# Shaping a nanobody against the copper chaperone PCu(A)C

The target was PCu(A)C, a copper chaperone from Phaeovulum sp. Its site was a patch of strands and loops, largely small or hydrophobic residues with a few polar ones among them.

Target sequence: MKPLKYLVAVGAMSFALPAFAQDLVISDAYLLPLAGVDNAAGLYMVIKNNGKALDVLTGASSDIAGSAALMATISNNKGVPQLVPQPQGKQVMAAGGFNLAPGGYQVALLDLKSPLKPGDKVMVTLTFATAGDITVEAVAR

Starting nanobody: QVQLVESGGGLVQAGGSLRLSCAASGSLSSFDNLGWYRQAPGKQRELVAAILKNGNLHYADSVKGRFTLSRDNAKNTVYLQMNSLKPEDTAVYYCNVESFLDYWGQGTQVTVSS

Numbering ran sequentially along each chain, without an antibody scheme. Initially, the binder's N33 and L47 lay against target M93, while its CDR3 loop met target K90, Q91, F98 and the stretch from A101 to Y105. All structures and effects came from comparing computed predictions, and none was measured. Each variant was built on the best design so far, called the parent sequence.

## CDR3 and the target's strands

The L101Q variant was set against the parent sequence, and its predicted binding was inferior. Leucine had rested on target G104 and Y105, whereas glutamine left the binder without a reliable placement. A polar amide probably suited this glycine and aromatic ring poorly.

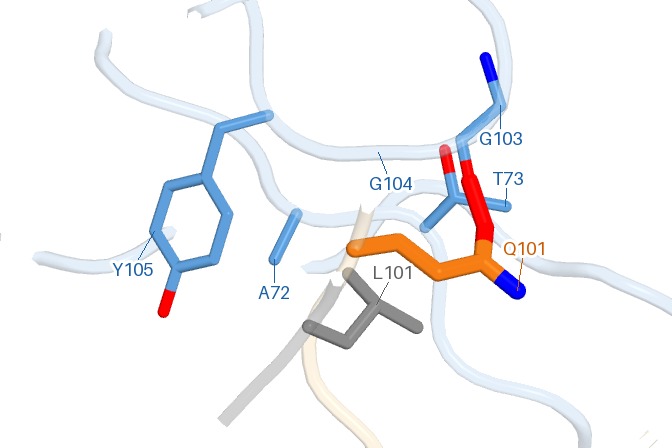
L101Q near target G104 and Y105, with the old side chain gray, the new one orange and target residues blue. The close-ups each come from a single predicted structure, whose polar contacts are dashed; the description keeps to bonds found in a majority of the models.

Seemingly, the L101D variant's modelled affinity was lower than that of the parent sequence. The docking again became uncertain. Aspartate resembles leucine in shape, but burying its charge against target G104 and Y105 would likely be costly.

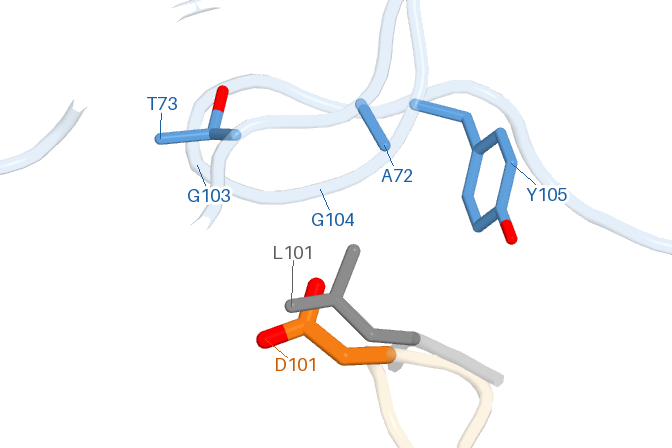
L101D, laid onto the parent's pose, near target G104 and Y105.

L101I was a predicted gain for binding and was carried forward. Isoleucine met the same target residues, G104 and Y105. The position appeared to prefer a hydrocarbon, and branching closer to the backbone may have improved the fit or steadied the loop.

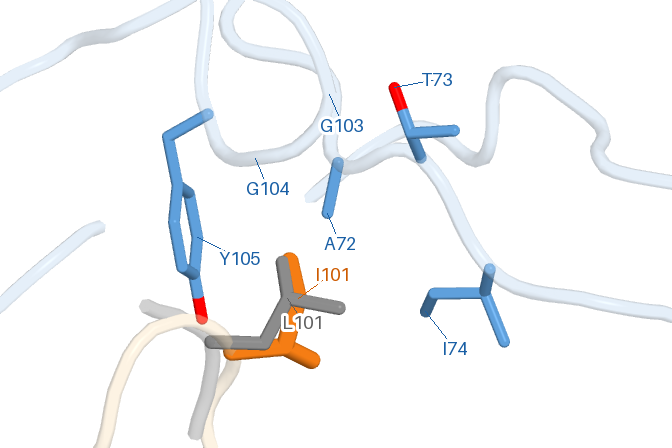
L101I beside target I74, G104 and Y105.

For the D102T variant, the computed affinity declined. Aspartate had formed a salt bridge with target K90, a hydrogen bond to Q91 and a backbone hydrogen bond to Y105. Threonine gave no dependable pose, plausibly because a neutral side chain could not replace the charge pair.

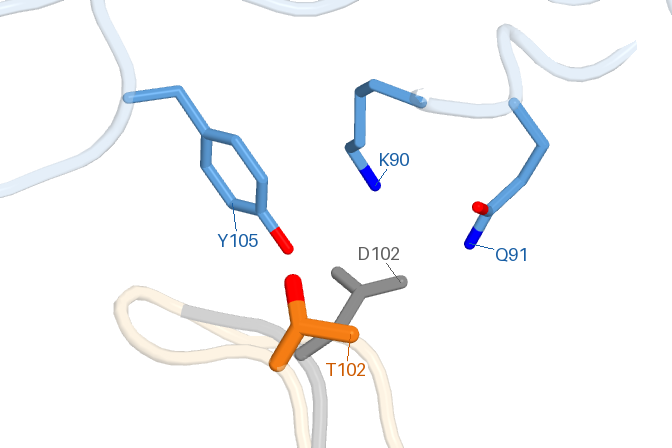
D102T, overlaid on the parent's pose, with target K90, Q91 and Y105.

Set against the parent sequence, the F100K variant showed superior predicted binding and replaced it. Phenylalanine had lain on target A101, G103 and G104, while lysine only brushed target F98 and P102 through Y105. The ring was apparently dispensable, although these lighter contacts did not explain the gain.

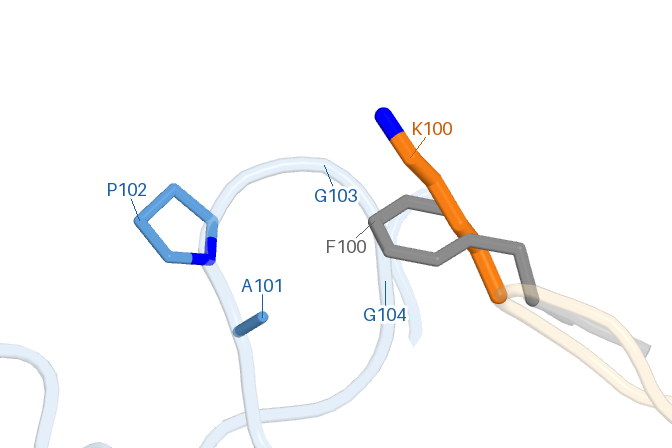
F100K beside target A101, P102, G103 and G104.

The E98G variant's expected affinity seemed far lower than that of the parent sequence. Glutamate had paired with target K90 and leaned on target F98, and with glycine no convincing complex emerged. Lost charge, lost packing and a looser backbone could all have contributed.

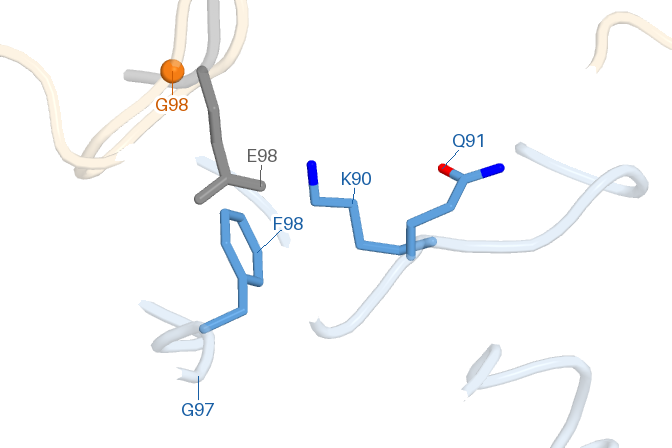
E98G with target K90, Q91 and F98.

## CDR2, CDR1 and the surface around target M93

H58K was a loss for modelled binding. Histidine had grazed target K52 and A94, and lysine made a hydrogen bond to the A94 backbone. However, binder L47 lost contact with target L54, and binder D102 lost a hydrogen bond to target Y105, which may have outweighed the new bond.

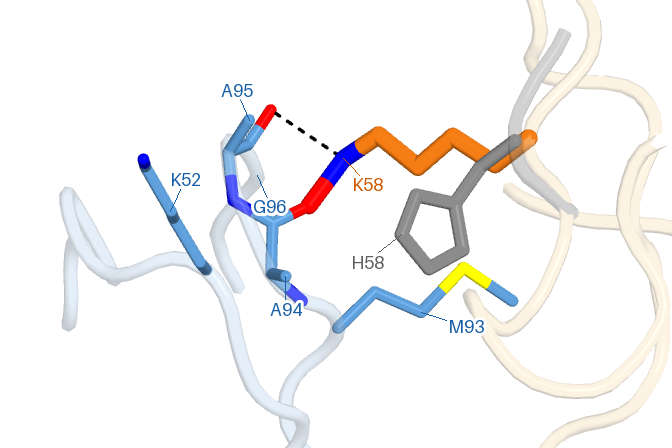
H58K near target K52, A94 and A95.

For the variant combining L52F with the CDR3 replacement S99E, predicted affinity declined sharply. Binder L52 had rested on target M93 and binder S99 had skimmed target F98, but the new binder could not be placed with confidence. The bulkier ring, the added charge or both might have been responsible.

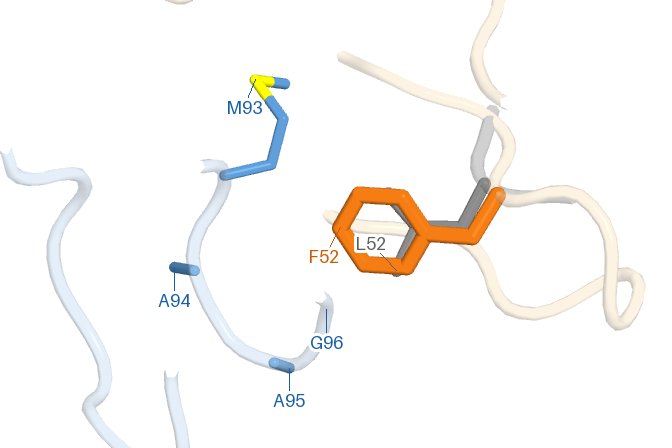
L52F beside target M93, A94 and A95.

The L52R variant was compared with the parent sequence, and its computed binding was about the same. Arginine traded packing on target M93 for a hydrogen bond to the target's A95 backbone, while binder Y37 took over from L47 against target L54. These exchanges may have cancelled out, and L52 stayed.

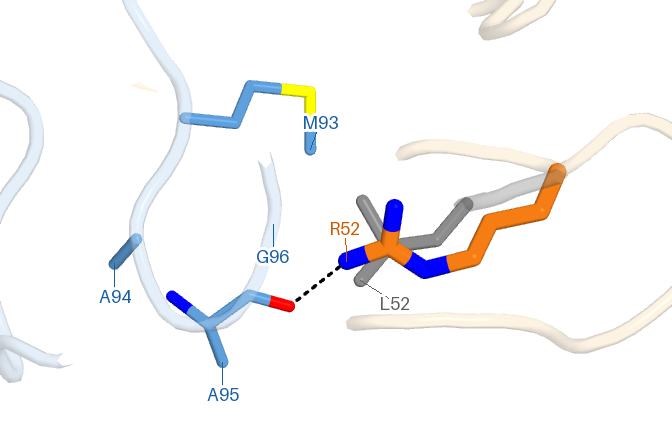
L52R beside target M93, A94 and A95.

The L28I variant's predicted affinity appeared much the same as that of the parent sequence. Neither side chain at this CDR1 position held a lasting contact with the target, consistent with a neutral swap. Leucine was retained.

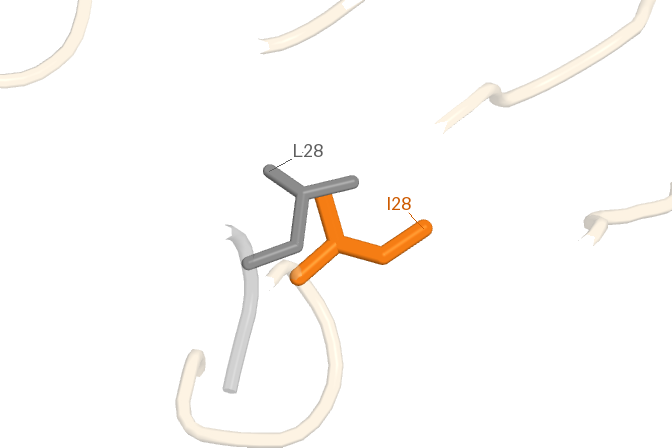
L28I, with no target residue near enough to draw.

D32N was a gain for computed binding and entered the parent sequence. Aspartate had made no stable contact, whereas asparagine lightly touched target F98. Removing a charge near that aromatic ring may have helped, though so faint a contact was thin evidence.

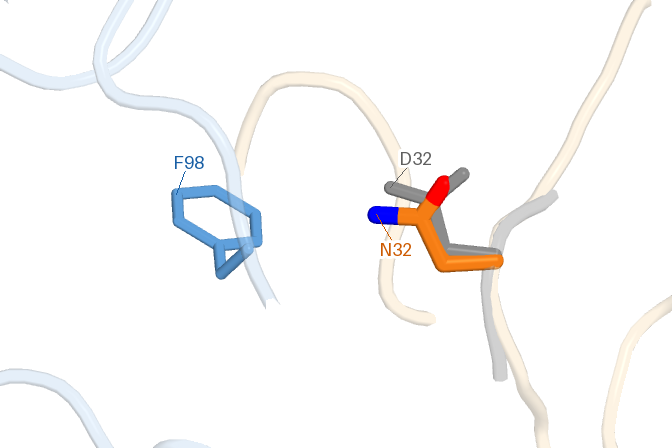
D32N near target F98.

For the variant carrying N56E and H58K, the modelled affinity improved, and both replacements were kept. Position 56 had no persistent target contact before or after. Where histidine had grazed target K52, M93 and A94, lysine bonded to the backbone of both A94 and A95, as its amino group can do with exposed carbonyls. Binder I101 also gained contact with target I74, while binder L47 left target L54.

H58K alone had been unfavorable, but that was before D32N was adopted. The difference could therefore have reflected N56E, the changed background or their combination.

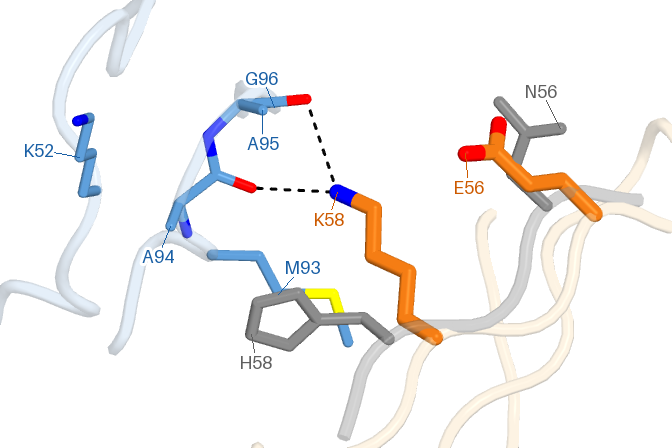
N56E and H58K with target K52, M93, A94 and A95.

## CDR3 around target I74, Q91 and Y105

The I101L reversion was set against the parent sequence, and its predicted binding was far inferior. Leucine kept target G104 and Y105 but met A72 instead of I74. New contacts from binder Y37, K100 and W104, to target L54, P102 and Q91 respectively, did not compensate. Isoleucine had also been preferred before its I74 contact appeared, suggesting that its shape mattered beyond that one contact.

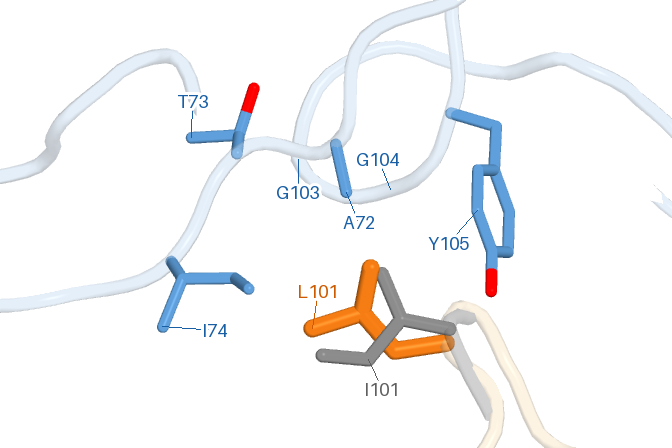
I101L among target A72, I74, G104 and Y105.

Seemingly, the D102G variant's computed affinity was far below that of the parent sequence. Glycine removed the side chain that had engaged target K90, Q91 and Y105, and the pose became unreliable. Together with D102T, this pointed to a need for the carboxylate.

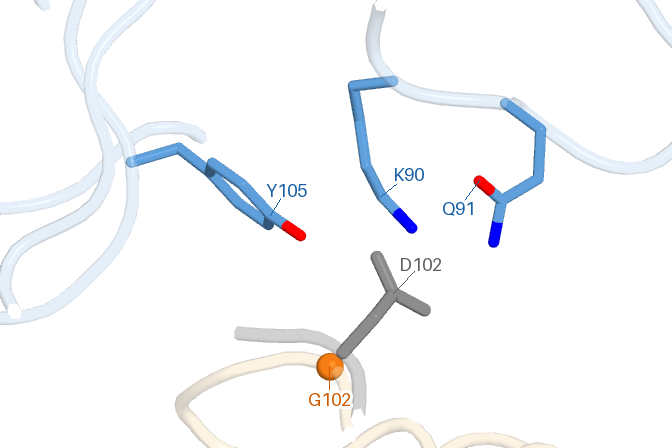
D102G, laid onto the parent's pose, with target K90, Q91 and Y105.

N96A was a large predicted loss for binding. Asparagine had only just reached target Q91, and alanine made no regular contact. Yet binder D102 lost hydrogen bonds to target Q91 and Y105, and binder K58 lost its bond to target A95. Added contacts from binder Y37 and K100 did not offset this, so N96 may have organized the surrounding polar network.

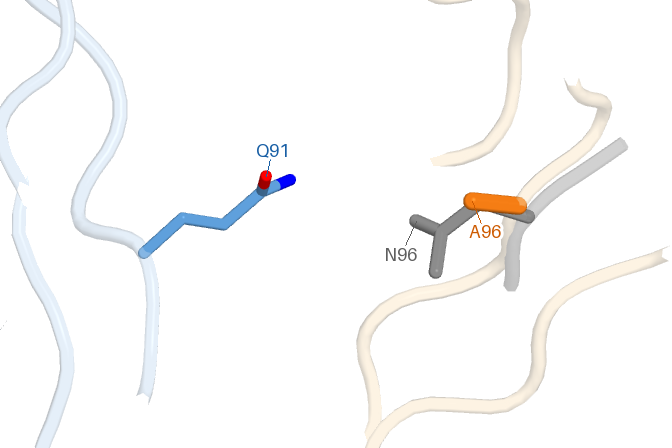
N96A near target Q91.

For the S99N variant, the expected affinity declined. Both side chains merely skimmed target F98, and binder Y37 gained contact with target L54, so the contacts offered no clear cause. The loop may have accommodated the smaller serine more easily.

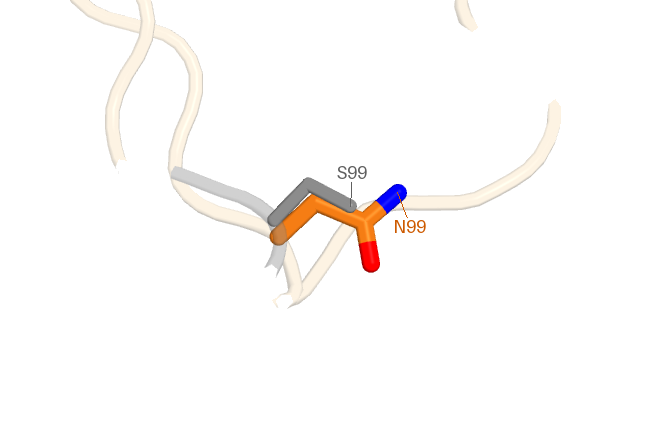
S99N, with no target residue close enough to show.

## The interface as a whole

The best design carried D32N, N56E, H58K, F100K and L101I. Its predicted binding was far better than the starting nanobody's, and its interface was modelled with confidence.

Final sequence: QVQLVESGGGLVQAGGSLRLSCAASGSLSSFNNLGWYRQAPGKQRELVAAILKNGELKYADSVKGRFTLSRDNAKNTVYLQMNSLKPEDTAVYYCNVESKIDYWGQGTQVTVSS

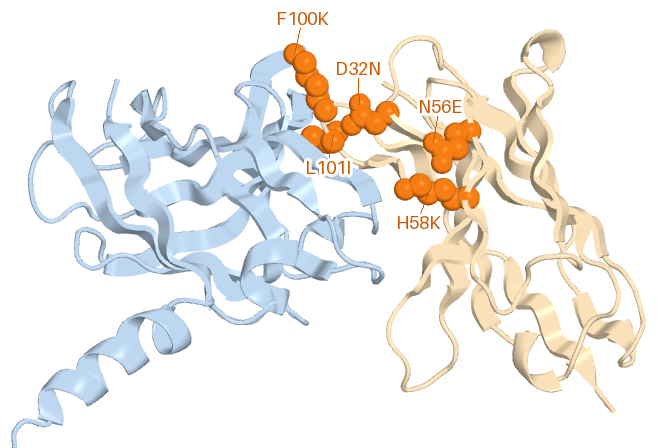
The final complex, with the target pale blue, the binder pale orange and side chains that differ from the start as orange spheres.

The predictions favored a CDR3 with two acidic side chains, E98 and D102, paired with target K90, and with D102 also bonding to target Q91 and Y105. They favored hydrophobic, beta-branched isoleucine at binder position 101, against target I74, G104 and Y105. Nearby in the binder, they preferred asparagine at 32 and 96, serine at 99 and lysine over phenylalanine at 100, despite light contacts.

In a second patch, binder N33, L47 and A50 gathered around target M93, while binder Y37 lay against target Q91. Binder K58 reached the backbone of target A94 and A95, but was favored only alongside N32 and E56. The predictions argued against removing either CDR3 acid, placing a polar residue or leucine at 101, shortening N96 to alanine, or combining L52F with S99E.